# Reading a minibinder interface through its substitutions

The surface this binder covers combines a helix end, the proline-rich loop that follows it and neighbouring strands, with charged side chains bordering a hydrophobic patch. It belongs to the formylmethanofuran dehydrogenase subunit E region from Synergistota. Every structure and outcome here is computed, and none is measured.

Target sequence: MNYGRFASYEDFLKELEQFHGKMAPGGVLGLQMVNLAWELLPPGIEMDVICETRKCLTDAIQLLTPCTVGNHWLKVVDTGRFAAVFYDKRTGKGVRISLSTEKLKNFPVIHDWFFKLTPKKDQSLEAILGEICRAGYDILDHRPVQVDPQVFKPRDKTPPVVCPICGEAYPPAHGDRCRGCQGVTDGTFR

Starting binder, 64 residues: MTTEEEDRREADAYIPHLKRQLAKYKSGESTKKQAMRIFEFAIAWSDYPYARRRYEELYREVKQ

This is the structural model for those sequences.
Amino acid sequence: MNYGRFASYEDFLKELEQFHGKMAPGGVLGLQMVNLAWELLPPGIEMDVICETRKCLTDAIQLLTPCTVGNHWLKVVDTGRFAAVFYDKRTGKGVRISLSTEKLKNFPVIHDWFFKLTPKKDQSLEAILGEICRAGYDILDHRPVQVDPQVFKPRDKTPPVVCPICGEAYPPAHGDRCRGCQGVTDGTFR
Amino acid sequence: MTTEEEDRREADAYIPHLKRQLAKYKSGESTKKQAMRIFEFAIAWSDYPYARRRYEELYREVKQ
């Protein structure tokens, strides 16, 4: 098992808890998913990631790999599926890895935790983490994928401009005014 | 770069990794299931005929 920049599972687990704000077994699922991607893909690729959920899987990816939301090597496309695409940023060739609901039937502690079938007071974090570690890749599906070239094309480096409505800086690719003034935040804050 | 050059570049990047995985299997460090997963993925993943043939040649040593 490769723990990325961490010396051990325990060091990763400690940092995951601190980074996430509480212990999150989905981050340990993320450890398994990242390791499967490293096992399957050629080791010399410049790997980018598309994460399909906003949950702790993104935290695991950012802790274990150089990919972050901020550097754009990690993108979130929120389908809500517990899955991620790991791909060569030069070609778009990669692997999609997902949590398998079929395979979870063989791992009742993980299954019941993931589907919230047991009251939290009756759940053992130690048992959940222990079963995730024992399951390894046996709860995962994987398949080859091709990422759309638009996703991995070099970024537009156009400097920001000033929005004529609010006076704030924004990327000119977004239009003749910032997306805030286009109303994108109206459903979230005013 | 030609398609043949792209094929050769893929093979050069991936073959050393696959050989290490084959060596782990032959030494008993990994199981047949673990080795088959990596090789079957590599074969399905490749669009290039030379690279795929090289992966298949190595995979035969797992399937023996």
């Amino acid at each position: 098992m490769n723990y990325g920049r961490f010396a051990s599972y325990e060091d990763f687990l400690k940092e995951l808890e601190q980074f996430h704000g509480k212990m999150a077994p989905g981050g340990v699922l993320g450890l398994q998913m990242v390791n499967l991607a490293w096992e399957l893909l050629p080791p010399g690729i410049e790997m980018d990631v598309i994460c399909e959920t906003r949950k702790c899987l993104t935290d695991a990816i950012q802790l274990l790999t150089p990919c972050t939301v901020g550097n754009h090597w990690l993108k979130v496309v929120d389908t809500g599926r517990f899955a991620a695409v790991f791909y060569d940023k030069r070609t778009g060739k990669g692997v999609r890895i997902s949590l398998s609901t079929e395979k979870l039937k063989n791992f009742p502690v993980i299954h019941d935790w993931f589907f919230k079938l047991t009251p939290k007071k009756d759940q053992s974090l130690e048992a959940i983490l222990g079963e995730i570690c024992r399951a390894g890749y046996d709860i995962l599906d994987h398949r080859p994928v091709q990422v759309d070239p638009q996703v991995f094309k070099p970024r537009d480096k156009t400097p920001p401009v000033v929005c004529p409505i609010c006076g704030e800086a924004y990327p000119p690719a977004h239009g003749d005014r910032c997306r805030g003034c286009q109303g994108v935040t109206d459903g979230t804050f005013r | 770069m030609t398609t043949e050059e792209e094929d050769r570049r893929e093979a050069d990047a991936y073959i050393p990794h696959l050989k290490r995985q084959l060596a782990k299997y032959k030494s008993g460090e990994s199981t047949k299931k673990q080795a088959m997963r990596i090789f079957e993925f590599a074969i399905a993943w490749s669009d290039y005929p030379y690279a795929r043939r090289r992966y298949e040649e190595l995979y035969r040593e797992v399937k023996q």

The binder presents two helices. On the first, Glu10 forms a salt bridge with target Lys93, while Tyr14 and His17 lie along the target's Glu39 to Pro43 stretch. On the second, Lys33 and Arg37 pair with target acids, and Phe41 and Trp45 cover the hydrophobic patch. Each trial makes substitutions in the best binder so far, the incumbent, and is compared with it.

## Trial 1

Should Phe41Met + Ala44Asp go into the affinity-maturation round? No; the pair is predicted to undermine binding severely.

The binder's Phe41 rests against target Leu40, Leu41, Val95 and Pro144, and Ala44 grazes Pro144. The variant has no reliable pose, so its contacts cannot be read. Trading a rigid ring for a flexible chain may loosen the fit, and aspartate may be unwelcome beside a nonpolar patch.

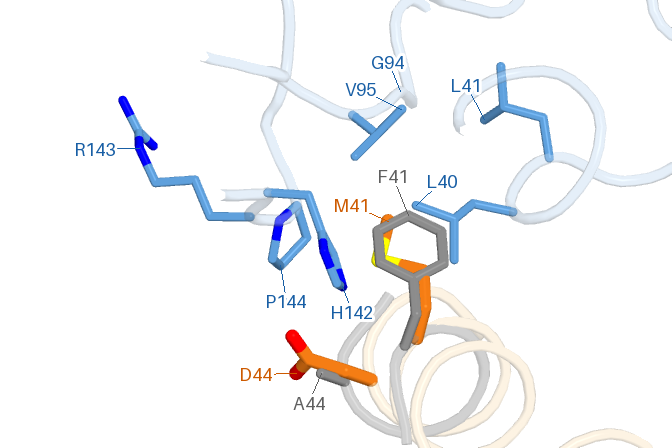
Binder Phe41Met + Ala44Asp near target Leu40, Val95 and Pro144, with old side chains gray, new ones orange and target residues blue. Each close-up shows one of several predicted models, with close polar atoms joined by dashes; a bond that most other predictions lack is treated as absent in the text.

## Trial 2

Is Arg37Ile + Phe41Leu likely to hurt the interaction with the target? Yes, the predicted damage is large.

The binder's Arg37 forms a salt bridge with target Glu39 and lies against Tyr137 and His142. Isoleucine lacks that charge and reach, while leucine offers less surface than Phe41. Again no dependable pose emerges, and either change could be responsible.

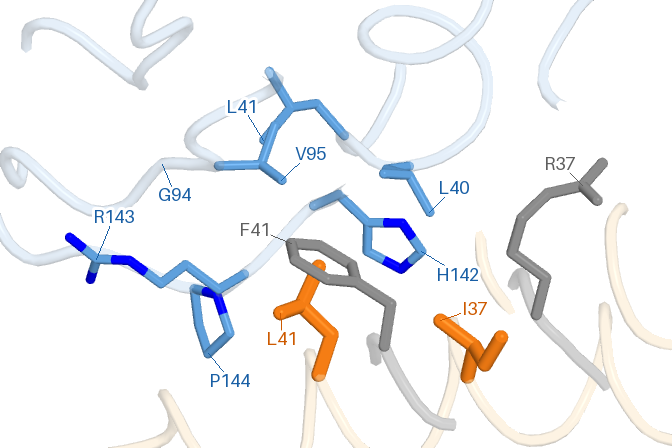
Binder Arg37Ile + Phe41Leu near target Leu40, Val95, His142 and Pro144.

## Trial 3

Gain, loss or no change from Lys33Asn + Ser46Tyr? A predicted loss.

Asn33 gives up the salt bridge to target Asp138. In the binder's loop, Ser46 only brushes target Lys93, and Tyr46 finds no lasting partner. Binder Glu10 and Ala44 gain packing, but Phe41 loses target Leu41, and Trp45 loses its hydrogen bond to the target's Gly94 backbone. The cost may come from the missing charge pair or this wider shift.

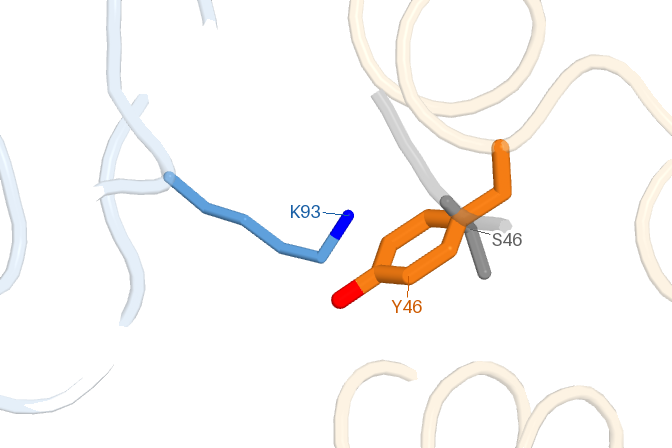
Binder Ser46Tyr beside target Lys93.

## Trial 4

Does Lys33Ala + Ala44Glu belong in the affinity-maturation round? It is optional; predicted binding is about the same, and the incumbent stays.

Ala33 also drops the bridge to target Asp138, while Glu44 reaches far enough to lie against target Pro144. Either the bridge matters little or the new packing compensates. Its loss alone therefore looks like an incomplete explanation for trial 3.

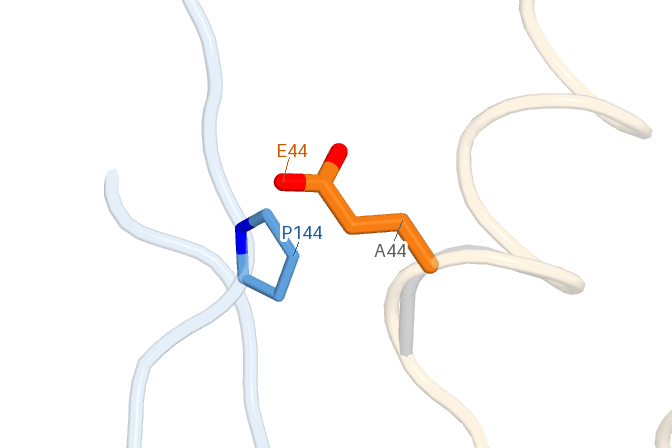
Binder Ala44Glu beside target Pro144.

## Trial 5

Would Arg37Ala + Phe41His weaken the interaction? Yes, it is expected to weaken it greatly.

Ala37 has no bridge to target Glu39 and only skims Leu40 and His142. His41 still meets target Leu40, Val95 and Pro144 but misses Leu41, and binder Trp45 loses its links to Gly94 and Pro144. A smaller, more polar ring plausibly suits this patch poorly, though its effect cannot be separated from the arginine's removal.

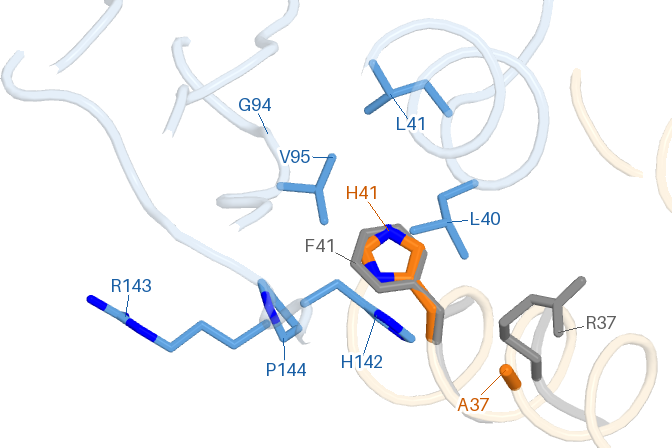
Binder Arg37Ala + Phe41His near target Leu40, Leu41, Val95 and His142.

## Trial 6

Gain, loss or no change from Glu10Leu + Arg37Val? A loss, in the prediction.

Leu10 exchanges the salt bridge with target Lys93 for packing against Pro42 and Asp88, and binder Asp47 takes over the pairing with Lys93. Val37 falls short of target Glu39. Binder Lys33 and Ile38 also lose their partners, suggesting that the second helix sits less securely without arginine.

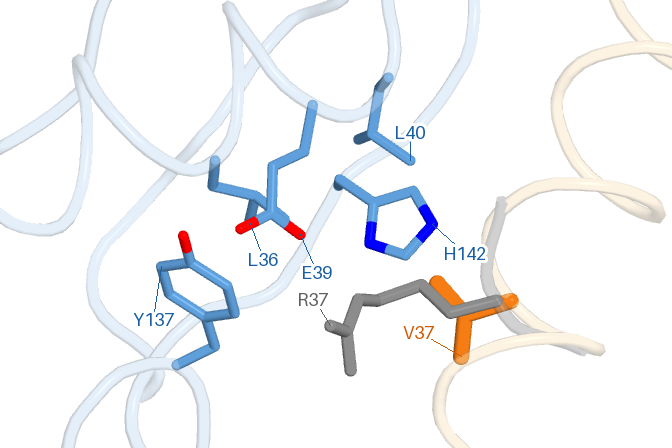
Binder Arg37Val near target Glu39, Leu40, Tyr137 and His142.

## Trial 7

Should His17Phe + Tyr48Glu advance to affinity maturation? No; the pair seems to undermine modelled binding.

The binder's His17 hydrogen-bonds to the backbone of target Glu39 and touches Pro43. Phe17 lies against both Pro42 and Pro43, but its ring cannot make that bond, which may explain the decline. In the binder's loop, Glu48 forms no stable contact, although Tyr48 grazed the positively charged target Lys93.

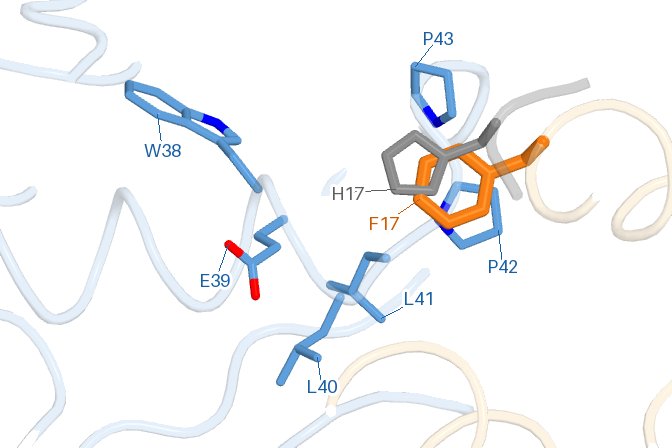
Binder His17Phe beside target Glu39, Pro42 and Pro43.

## Trial 8

Is Arg20Ile + Phe41Met likely to harm the interaction? Yes, a large drop is predicted.

Ile20 loses the arginine's faint contact with target Pro43. Met41 reaches target Leu40, Val95, Arg143 and Pro144, but not Leu41. The patch is still occupied, so the contacts alone hardly explain so large a drop. Both Met41 variants fare badly, which hints that the flat aromatic shape matters beyond hydrophobicity.

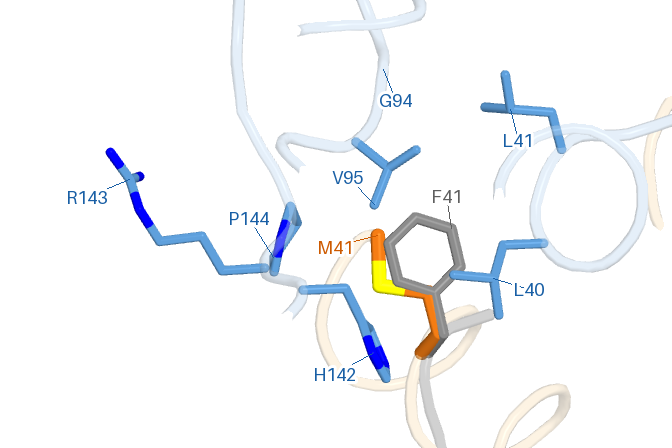
Binder Phe41Met among target Leu40, Leu41, Val95, Arg143 and Pro144.

## Trial 9

Gain, loss or no change from Glu10Trp + Phe41Asn? A heavy predicted loss.

Trp10 cannot form the salt bridge with target Lys93, and Asn41 puts a small polar amide where a ring met leucine, valine and proline. No trustworthy pose results, so the poor chemical match is an inference.

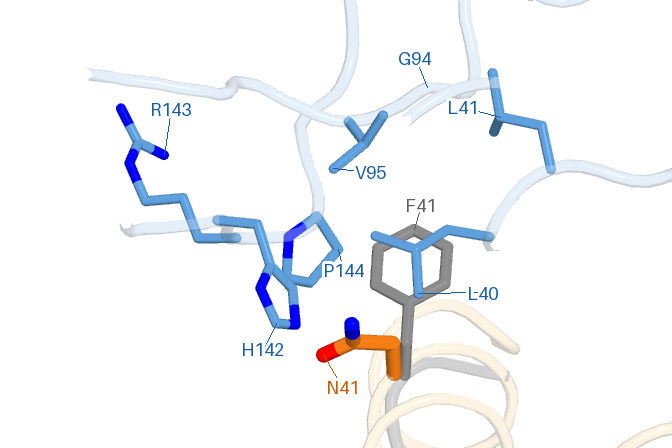
Binder Phe41Asn, laid onto the incumbent's pose, near target Leu40, Leu41, Val95 and Pro144.

## Trial 10

Should Tyr14Phe + Ala44Tyr go into the maturation round? No; it is predicted to reduce binding.

Without a hydroxyl, Phe14 loses the hydrogen bond to the target's Leu40 backbone, though it lies against Leu41 and Pro42. Tyr44 settles on target Pro144. Binder Phe41 trades target Leu41 for His142, and Trp45 loses its bond to Gly94, so the added bulk may be displacing its neighbours.

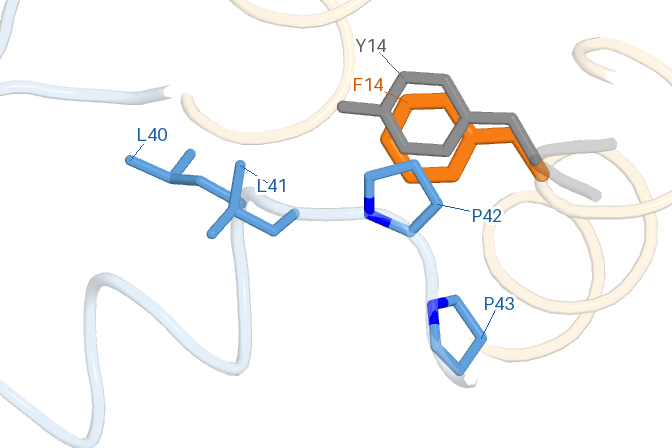
Binder Tyr14Phe beside target Leu40, Leu41 and Pro42.

## Trial 11

Is Gln21His + Ile38Val likely to hurt the interaction? No, it is predicted to help, and the variant becomes the incumbent.

Gln21, on the binder's first helix, has no lasting target contact, whereas His21 rests against target Glu39. Val38, on the second, keeps isoleucine's contact with Glu39 using a smaller side chain. The two may fit around that glutamate better, but neither is tested alone.

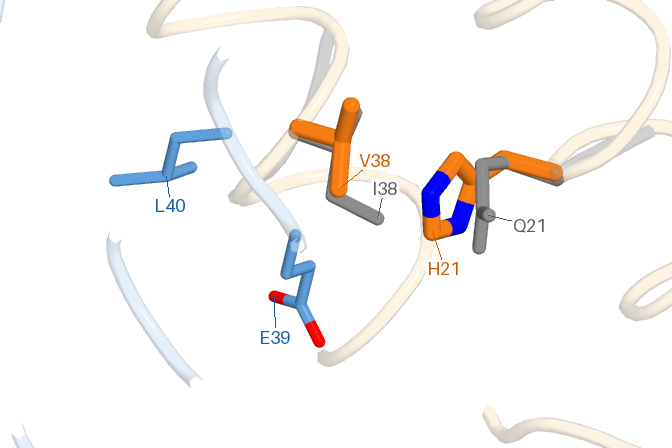
Binder Gln21His + Ile38Val beside target Glu39 and Leu40.

## Trial 12

Gain, loss or no change from Lys19Glu + Trp45Met? A predicted gain, and both substitutions carry forward.

Binder position 19 has no steady target contact before or after. Met45 lies against target Gly94 and Pro144, giving up tryptophan's hydrogen bonds and its packing on Pro42 and Lys93. Binder His17 gains target Leu41 as Phe41 loses it, and His21 leaves Glu39. These contacts do not explain the improvement, but they suggest that the Gly94 bond lost in earlier trials is dispensable.

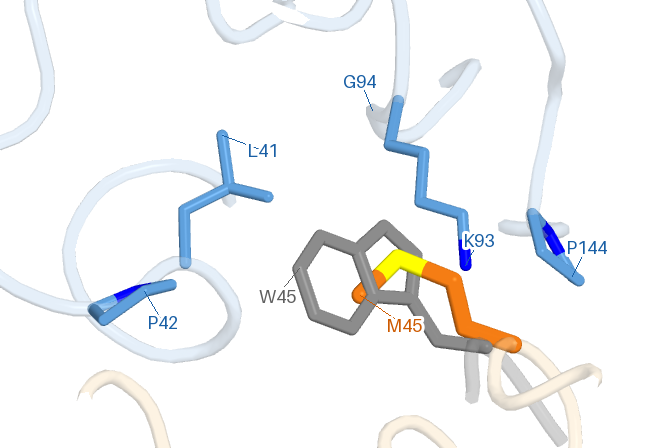
Binder Trp45Met near target Pro42, Lys93, Gly94 and Pro144.

## Trial 13

Should Ala13Val + Gln34Arg join the affinity-maturation round? Yes; it seems to boost predicted binding, and both enter the incumbent.

Val13 turns alanine's glancing contact with target Pro42 into proper packing. Gln34 only brushes target Glu39, whereas Arg34 lies along it and forms a salt bridge. Each is a plausible contributor, and the gain comes even though binder Tyr14 loses its hydrogen bond to target Leu40.

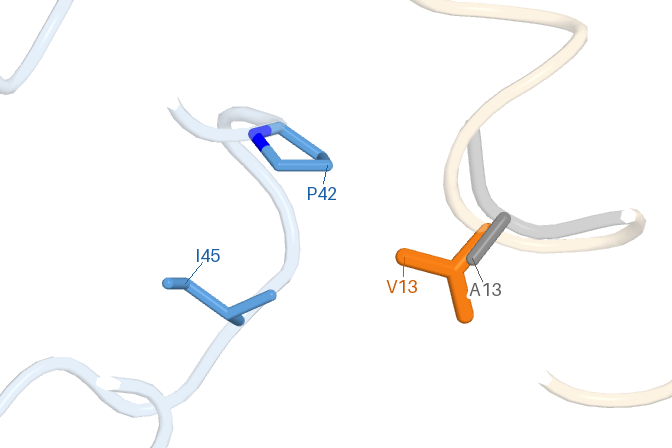
Binder Ala13Val beside target Pro42 and Ile45.

## Trial 14

Would Glu10Asp + Arg20Met hurt the interaction? Yes, the prediction is that it does, so the incumbent stays.

The shorter Asp10 keeps the salt bridge with target Lys93. Binder Arg20 by now rests on target Pro43, and Met20 loses that contact. This loss, or a less comfortable bridge, may outweigh binder Tyr14's restored hydrogen bond and Met45's new contact with Lys93.

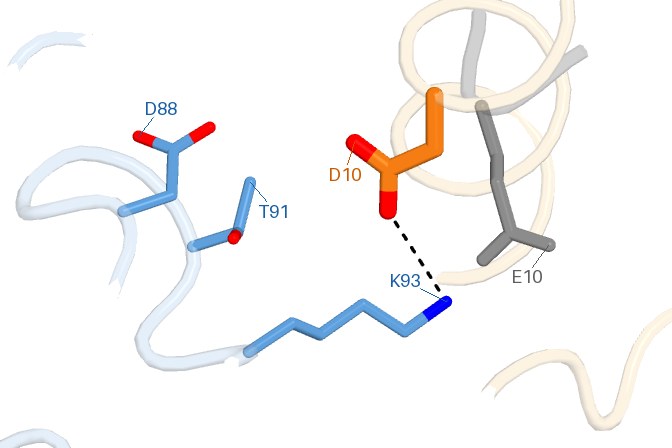
Binder Glu10Asp near target Asp88, Thr91 and Lys93.

## Trial 15

Gain, loss or no change from Val13Ala + Arg37Lys? A large predicted loss, leaving the incumbent in place.

Ala13 goes back to grazing target Pro42. Lys37 keeps a positive charge and touches target Leu40 and His142, yet loses both the Glu39 bridge and the Tyr137 contact. Arginine's longer reach and flat guanidinium group probably matter, although the reversal at position 13 may share the blame.

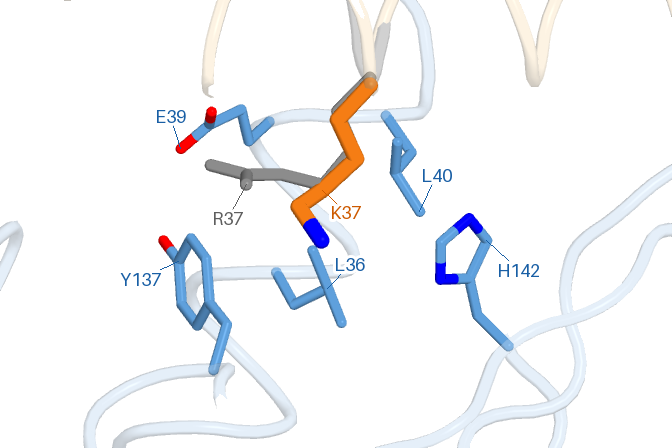
Binder Arg37Lys near target Glu39, Leu40, Tyr137 and His142.

## The resulting design

The best design comes from trial 13 and carries Ala13Val + Lys19Glu + Gln21His + Gln34Arg + Ile38Val + Trp45Met. Its predicted binding is far better than the starting binder's, and its interface is modelled with confidence.

Final binder: MTTEEEDRREADVYIPHLERHLAKYKSGESTKKRAMRVFEFAIAMSDYPYARRRYEELYREVKQ

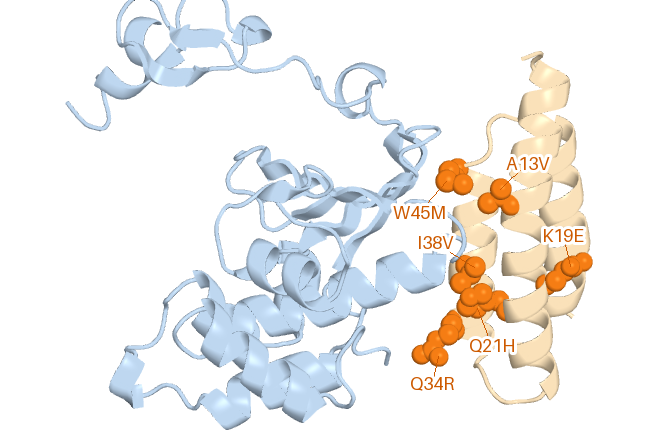
The whole final complex, with the target pale blue, the binder pale orange and side chains that differ from the start as orange spheres.

## What this target wants

The predictions favor a binder with Phe41 on the target's Leu40, Val95 and Pro144 patch, and Arg37 spanning target Glu39, Tyr137 and His142. Every variant replacing either fares worse, although each also carries another substitution.

Around these anchors, they favor Arg34 and Val38 against target Glu39, with His21 accompanying the valine. Along the target's proline loop, they favor a small hydrophobe such as Val13, plus Tyr14, Arg20 and a His17 that can hydrogen-bond to the backbone. Binder Glu10 and Asp47 supply acids for target Lys93, and a flexible Met45 suffices beside Pro144. The bridge from binder Lys33 to target Asp138 appears negotiable.

The predictions argue against aliphatic or polar replacements at binder position 41, shorter side chains at 37 (even lysine), and assuming that extra bulk or a restored hydrogen bond will improve the fit.